# Substitutions in a minibinder against human Mucin-6

The target is human Mucin-6 (MUC6).

Target sequence: GHCSLEGGSFVTTFDARPYRFHGTCTYILLQSPQLPEDGALMAVYDKSGVSHSETSLVAVVYLSRQDKIVISQDEVVTNNGEAKWLPYKTRNITVFRQTSTHLQMATSFGLELVVQLRPIFQAYVTVGPQFRGQTRGLCGNFNGDTTDDFTTSMGIAEGTASLFVDSWRAGNCPAALERETDPCS

Starting binder sequence: SPEEIKTLKELIRKVRELLNEAKRLLKEGDPEALEKAEELLEKALEIAWELLWEGDPELFREAFQLLYEIMRLLWLIERLQRE

Predicted structure:
């Protein structure tokens, strides 16, 4: 299964359903019981700086009880807050520079993440067949049926991307980010 | 449980206090201030990690945003120390 995060907040689900959204938040891309240690893959979006309505991917996060890997558009990779030189390995995860413009996170549990750093920060998620029918989040449910890929965090199939995407927010949206940039509270 | 949520909110307040002090030290910018800021952020990171794993959906979003900010500030300190 392949899920892509491209350009101006374009997403293609594991079932090949394309959609676009405008958001400046952290969103859950993928949750699954196939990810060890309560793992989840998340995406961080922010304004692109070109237009008020345009948003773009600025970071991808793999989060579990063992690992907290952040790959950001400034090309810095951290795990649990510590910057890492590539290549590096954990027990189940290897992160390495695939090419001069791409990073790859390979895992023993059937998740692969490829991140394009230049010219545009984009991400490509690949999952093995064991994930079929067992995924949740912005990448859809991987059941071969596009009609229910917009299933919210409450389990409701929606007809619009905006309601679906909003349900998968994992953090405060622009008002909270504006509050967090105030150094004196 | 309501009691667990109150405890988690106290930990959030502690993380924000550590972050605010670290940000103040980052504005000072001297090597000793940067080392202290890093120490405070490492403590905040440990607490933010616990917040993330306590499992309360209402607090998960806030805990993750705190964790992300802590990690970016630690990265900033590393860059500043290279100069």
């Amino acid at each position: 299964g392949h899920c892509s995060l491209e350009g101006g907040s374009f997403v293609t689900t594991f079932d090949a359903r394309p959609y676009r959204f405008h958001g400046t938040c952290t969103y859950i891309l993928l949750q699954s019981p196939q990810l060890p240690e309560d793992g989840a893959l998340m995406a961080v979006y922010d304004k692109s700086g070109v237009s008020h309505s345009e948003t773009s991917l600025v970071a991808v996060v793999y989060l579990s009880r063992q690992d907290k890997i952040v790959i950001s558009q400034d090309e810095v990779v951290t795990n649990n807050g510590e910057a890492k030189w590539l290549p590096y390995k954990t027990r189940n995860i290897t992160v390495f520079r695939q090419t001069s413009t791409h990073l790859q996170m390979a895992t023993s549990f059937g998740l692969e993440l490829v991140v394009q750093l230049r010219p545009i920060f984009q991400a490509y998620v690949t999952v093995g067949p064991q994930f079929r029918g067992q995924t949740r989040g912005l990448c859809g449910n991987f059941n071969g049926d596009t009609t229910d890929d917009f299933t919210t965090s409450m389990g409701i199939a929606e007809g619009t991307a905006s309601l679906f995407v909003d349900s998968w927010r994992a953090g405060n949206c622009p008002a909270a980010l504006e509050r967090e940039t105030d150094p004196c509270s | 449980s309501p009691e667990e949520i109150k405890t988690l909110k106290e930990l959030i307040r502690k993380v924000r206090e550590l972050l605010n002090e670290a940000k103040r030290l980052l504005k000072e910018g001297d090597p000793e201030a940067l080392e202290k800021a890093e120490e405070l952020l490492e403590k905040a990171l440990e607490i933010a990690w616990e917040l993330l794993w306590e499992g309360d959906p209402e607090l998960f979003r806030e805990a993750f945003q705190l964790l992300y900010e802590i990690m970016r500030l630690l990265w900033l300190i590393e860059r500043l120390q290279r100069e």

All structures and binding outcomes here come from computed models of the complex, not from measurements.

## Tyr68Phe and Met71Asn

If built, would the Tyr68Phe, Met71Asn variant beat the starting binder? Most likely, yes: predicted binding is far better.

The starting design has no reliable placement on the target. Now Phe68, on the binder's third helix, rests against target Ile28, Gln31 and Trp168, while binder Asn71 hydrogen-bonds to the backbone of target Arg169. Removing the tyrosine hydroxyl may suit this largely nonpolar patch, though neither substitution is tested alone. This variant becomes the parent sequence.

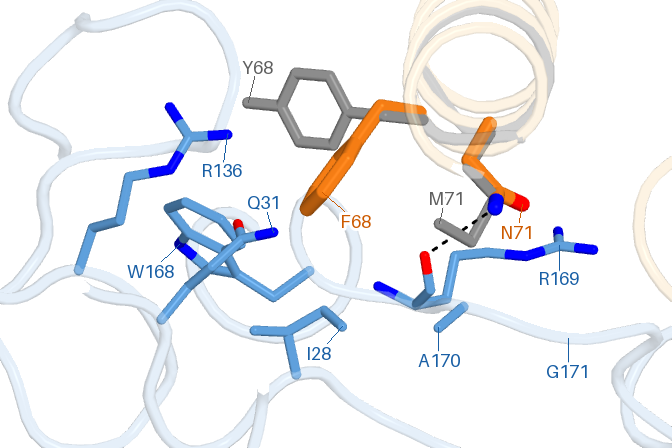
Tyr68Phe and Met71Asn near target Ile28, Trp168 and Arg169, with the old binder laid onto the new pose; old side chains are gray, new ones orange and target residues blue. The close-ups each come from a single predicted structure, whose polar contacts are dashed; the description keeps to bonds found in a majority of the models.

## Leu45Tyr, Pro57Tyr, Leu74Glu and Arg82Val

Does the Leu45Tyr, Pro57Tyr, Leu74Glu, Arg82Val variant lose affinity? Yes, it is predicted to.

On the binder's second helix, position 45 shifts from target Asn172 to Arg169. On the third, Tyr57 keeps proline's contact with target Arg65, adds Gln66 and hydrogen-bonds to Glu37; binder Glu74 and Val82 make no lasting contact. Binder Glu42 gains a salt bridge to target Arg169, but binder Leu52 and Phe64 part from target Leu63 and Ile28, respectively. The new polar contacts may not repay the lost hydrophobic packing. The parent sequence stays.

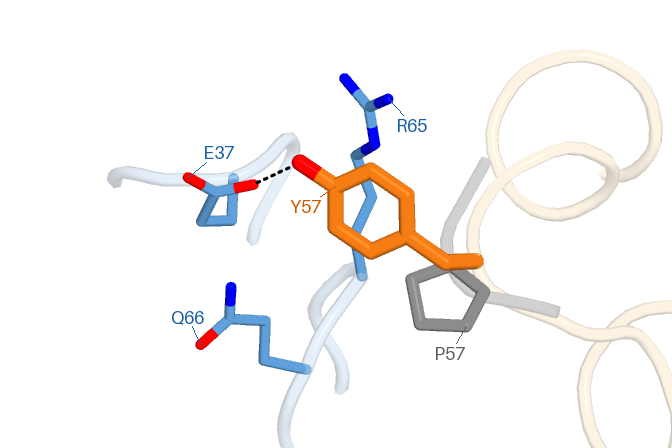
Pro57Tyr beside target Glu37, Arg65 and Gln66.

## Trp49Ser, Pro57Asn, Phe60Gln and Trp75Met

Are Trp49Ser, Pro57Asn, Phe60Gln and Trp75Met a good or bad idea for binding? A bad idea by this prediction: binding drops sharply.

In the parent sequence, Trp49 on the second helix meets target Thr26, Ala170 and Gly171. Binder Pro57 and Phe60 lie against the target's Arg65 loop, and binder Trp75 against target Met154, Asp166 and Ser167. The variant no longer docks convincingly, plausibly because so much aromatic surface is gone, and it is set aside.

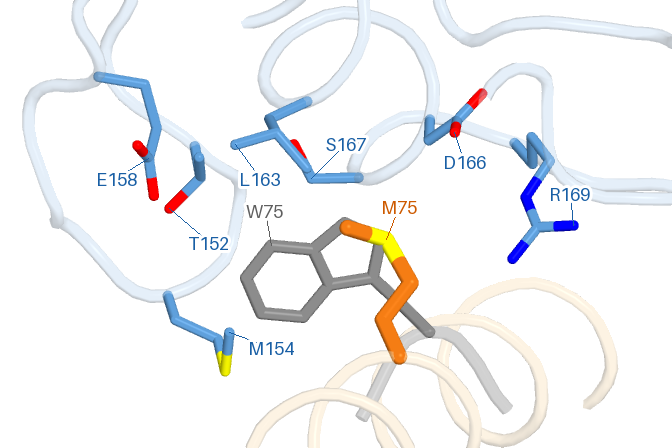
Trp75Met near target Met154, Leu163, Asp166 and Ser167.

## Gln65Glu, Glu69Gln, Asn71Met and Leu74Ile

What is the binding outcome of Gln65Glu, Glu69Gln, Asn71Met and Leu74Ile? A predicted improvement.

All four lie on the third helix. Met71 trades asparagine's hydrogen bond for packing against target Ile28, Trp168, Arg169 and Ala170. Binder positions 65 and 69 stay off the interface, and 74 still only grazes target Arg169. Meanwhile, binder Trp49 gains target Met42, Leu63 and a hydrogen bond to the Ala170 backbone. Broader nonpolar packing may explain the gain, and all four substitutions carry forward.

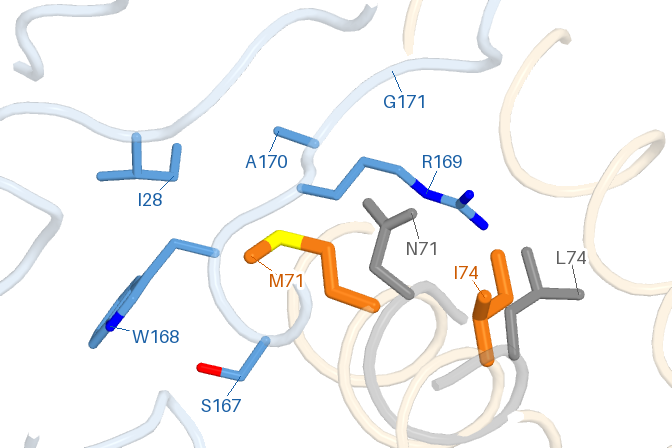
Asn71Met and Leu74Ile near target Ile28, Trp168, Arg169 and Ala170.

## Leu67Met and Leu76Lys

How do Leu67Met and Leu76Lys affect the thermodynamic favourability of binding? In the model, it goes down.

On the third helix, position 67 touches target Ala170 with either side chain, and 76 has no stable partner. Elsewhere, binder Met71 loses target Ile28, and binder Trp49 loses target Leu63 and its hydrogen bond to Ala170. Binder Glu38 and Glu42 also approach the like-charged target Glu180. These indirect changes may account for the drop. The parent sequence is kept.

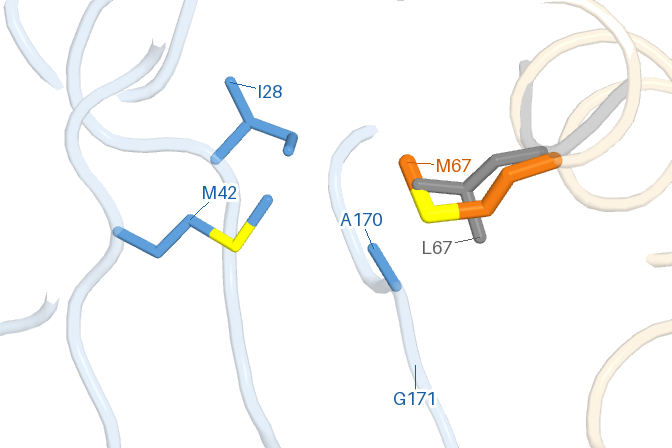
Leu67Met near target Ile28, Met42, Ala170 and Gly171.

## Glu38Ala, Leu67Met and Leu76Lys

Is it true that Glu38Ala, Leu67Met and Leu76Lys would leave binding unaffected? No, binding is expected to drop.

Position 38, on the second helix, has no stable target contact as glutamate or alanine. Binder Met67 again touches target Ala170, and binder Lys76 stays free. Target Gln31 swaps binder Phe68 for Phe64, while target Lys68 gains binder Phe60. These contacts do not clearly explain the loss, and the parent sequence stands.

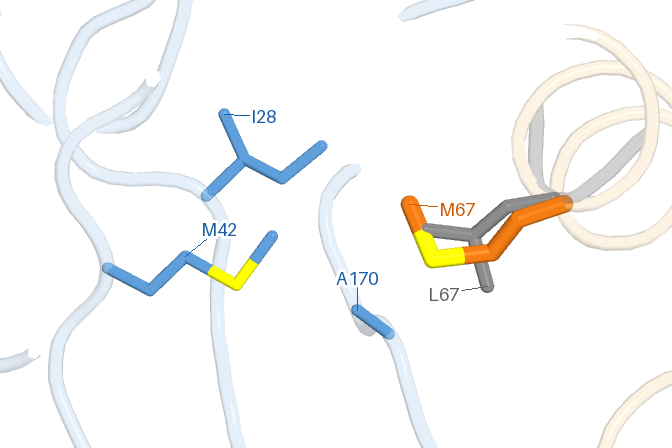
Leu67Met near target Ile28, Met42 and Ala170.

## Glu38Tyr, Arg61Asn, Met71Glu and Arg72Ser

Would a variant built with Glu38Tyr, Arg61Asn, Met71Glu and Arg72Ser outbind the parent sequence? Probably not; it is predicted to fall far short.

Binder Glu71 gains a salt bridge to target Arg169 and hydrogen bonds to the nearby backbone, but gives up target Ile28 and Trp168. Binder Asn61 loses arginine's salt bridge to target Asp38. Binder Ser72 only brushes target Ser153, whose backbone the arginine hydrogen-bonds to, and binder Tyr38 scarcely reaches target Asn172. The new polar bonds apparently cannot offset these combined losses, and nothing carries forward.

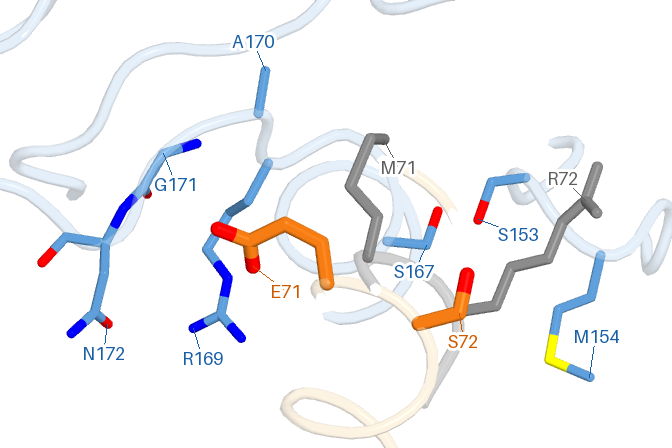
Met71Glu and Arg72Ser near target Ser153, Met154, Arg169 and Gly171.

## Glu42Ser, Trp49Val, Phe68Ser and Trp75Met

Do Glu42Ser, Trp49Val, Phe68Ser and Trp75Met add affinity or cost it? They cost a great deal of predicted affinity.

In the parent sequence, Glu42 touches target Asn172, while the three aromatics cover patches around target Met42, Trp168 and Met154. With smaller side chains there, the model finds no dependable binding arrangement. Lost packing is a likely cause, though no single substitution can be blamed. The parent sequence remains.

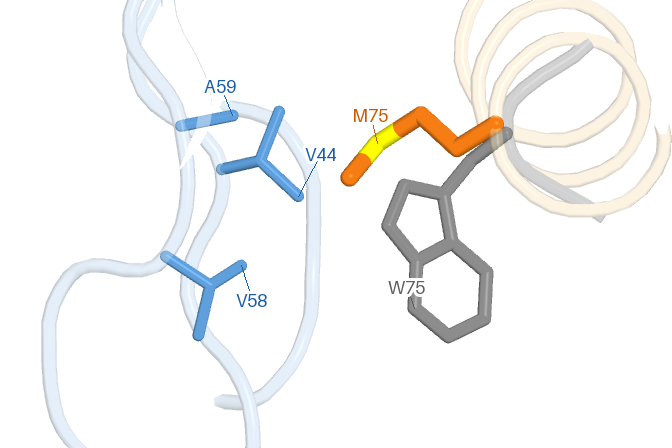
Trp75Met with target Val44, Val58 and Ala59, the old binder laid onto the new pose.

## Glu38Ala, Leu67Met, Met71Ala and Leu76Lys

Is combining Glu38Ala, Leu67Met, Met71Ala and Leu76Lys a good or bad idea? A modestly good one: computed affinity rises slightly.

Of methionine's target partners, binder Ala71 keeps only Ala170, which binder Met67 also touches. Binder Ala38 and Lys76 remain off the interface. The other three substitutions lower predicted binding when made without Met71Ala, so alanine makes the difference in this background. Positions 67 and 71 lie one helical turn apart, and two methionines there may crowd each other. This variant becomes the parent sequence.

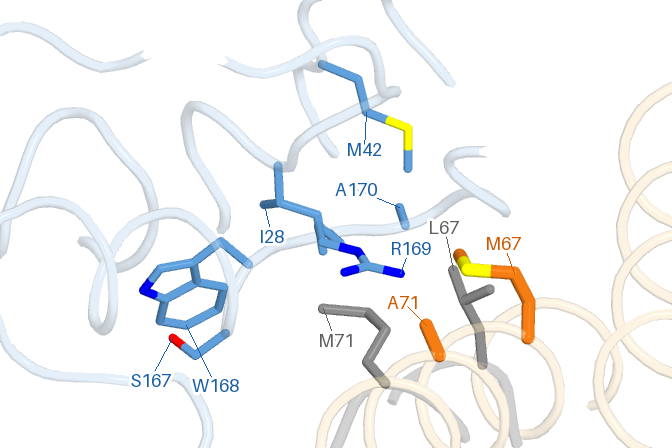
Met71Ala and Leu67Met near target Ile28, Met42, Trp168 and Ala170.

## Trp49Met

What does Trp49Met do to binding? It brings a large predicted reduction.

Binder Trp49 lies against target Met42, Leu63 and Ala170 and hydrogen-bonds to the Ala170 backbone. With methionine, the binder's placement becomes uncertain. Hydrophobicity alone seems insufficient here: methionine lacks both the broad, rigid ring and its hydrogen-bond donor. Trp49 stays.

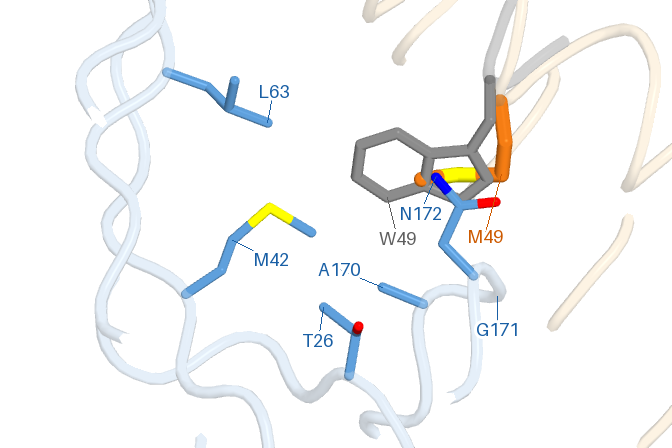
Trp49Met near target Thr26, Met42, Leu63 and Ala170.

## Phe60Asp

How does the favourability of binding respond to Phe60Asp? It is predicted to fall steeply.

Binder Phe60 nestles among target Asp38, Leu63, Ser64, Arg65 and Lys68, and the aspartate variant has no convincing docked position. Despite the nearby positive charges, this site seems to need a ring to pack against, and target Asp38 may also repel a carboxylate. Phe60 is retained.

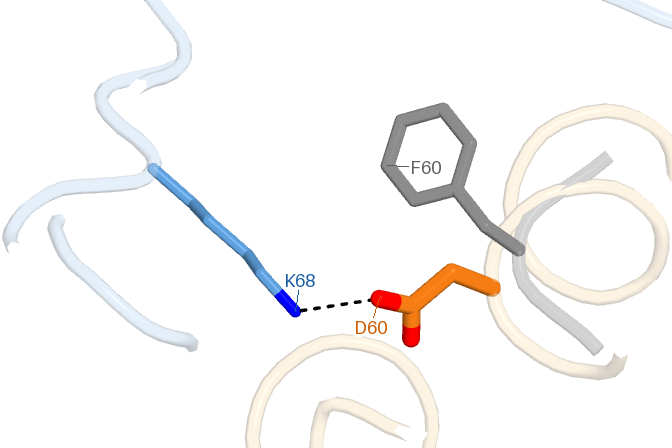
Phe60Asp with target Lys68, the old binder laid onto the new pose.

## Ala38Glu and Lys76Leu

Is it true that Ala38Glu and Lys76Leu would leave binding unchanged? No, modelled binding drops.

Both restore starting residues. Binder Glu38 finds no lasting partner, while binder Leu76 picks up target Met154. Binder Glu42 and Glu46 gain hydrogen bonds to target Asn172, but binder Phe60 loses target Lys68. The contacts offer no clear explanation, a reminder that added contacts need not improve a prediction. The parent sequence is unchanged.

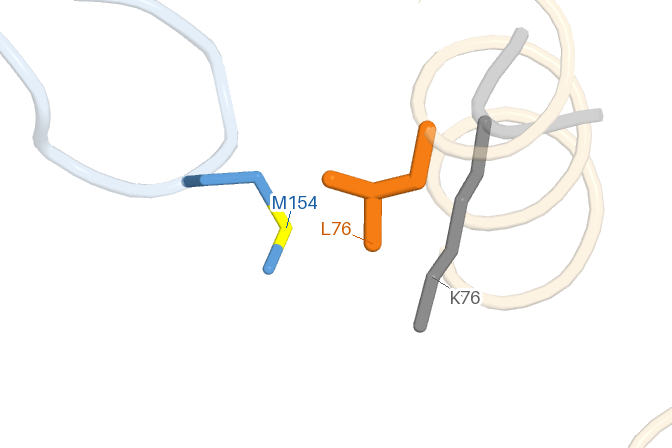
Lys76Leu beside target Met154.

## Ala71Ser and Lys76Met

If made, would the Ala71Ser, Lys76Met variant beat the parent sequence? Probably not; they are predicted to be about even.

Binder Ser71 still touches target Ala170 and adds a hydrogen bond to the Gly171 backbone, while binder Met76 makes no persistent contact. Serine is nearly as small as alanine, and its new bond may merely repay the cost of shedding water. Neither substitution is adopted.

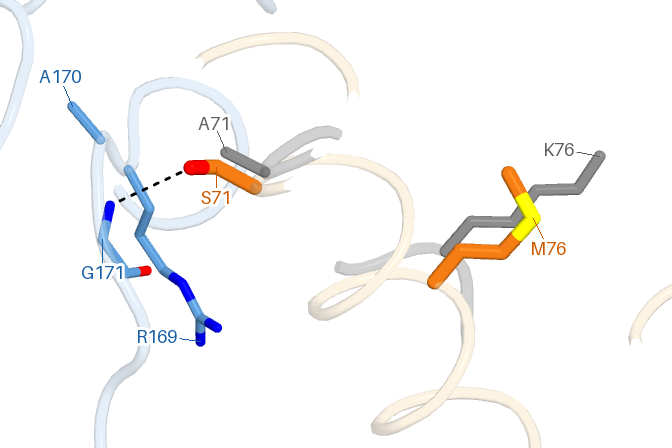
Ala71Ser and Lys76Met with target Arg169, Ala170 and Gly171.

## Ala38Glu, Met67Leu and Lys76Met

Does the Ala38Glu, Met67Leu, Lys76Met variant gain or lose affinity? It loses heavily, according to the prediction.

Binder Leu67 keeps target Ala170, binder Met76 reaches target Met154, and binder Glu38 stays unengaged. Elsewhere, binder Trp49 shifts from target Leu63 toward Thr26 and Gly171, and binder Phe60 loses target Lys68. With alanine at 71, leucine may fill the neighbouring space less well than methionine, but Met67Leu is not tested alone. The parent sequence holds.

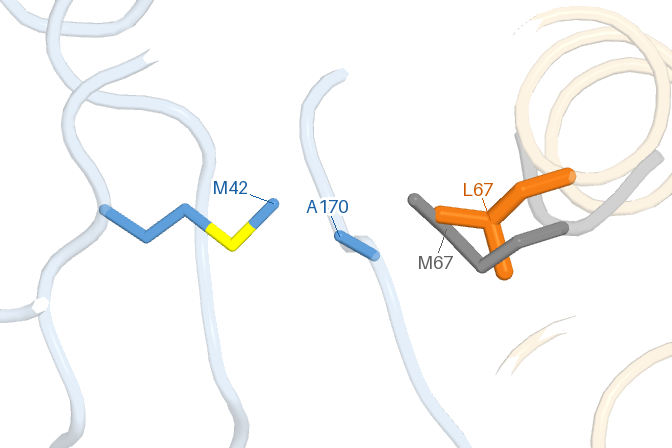
Met67Leu near target Met42 and Ala170.

## The resulting design

The best design is the Glu38Ala, Leu67Met, Met71Ala, Leu76Lys variant, which also inherits Gln65Glu, Tyr68Phe, Glu69Gln and Leu74Ile. Its predicted binding is far better than the starting design's, with moderate confidence in the interface.

Final binder sequence: SPEEIKTLKELIRKVRELLNEAKRLLKEGDPEALEKAAELLEKALEIAWELLWEGDPELFREAFELMFQIARLIWKIERLQRE

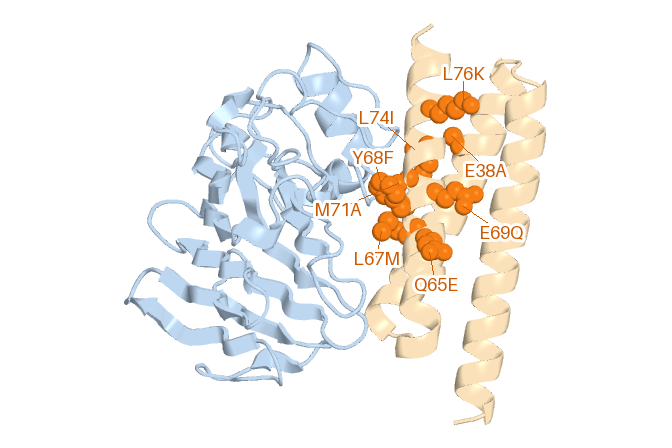
The final complex, with the target pale blue, the binder pale orange and side chains that differ from the start as orange spheres.

## What MUC6 wants from a binder

The predictions favor an aromatic face across the binder's second and third helices. Single substitutions support Trp49, against target Met42, Leu63 and Ala170, and Phe60, against target Leu63 and the adjoining loop. Binder Trp53, Phe64, Phe68 and Trp75 extend this face, though none is tested alone. Binder Arg61 and Glu78 add salt bridges to target Asp38 and Arg169, respectively.

Near target Ala170, the models favor choosing binder positions 67 and 71 together: leucine with methionine, or methionine with a small alanine or serine. They disfavor shrinking the aromatic anchors, placing aspartate at binder position 60, and combinations that give up nonpolar packing on target Ile28 or Leu63 for extra polar contacts.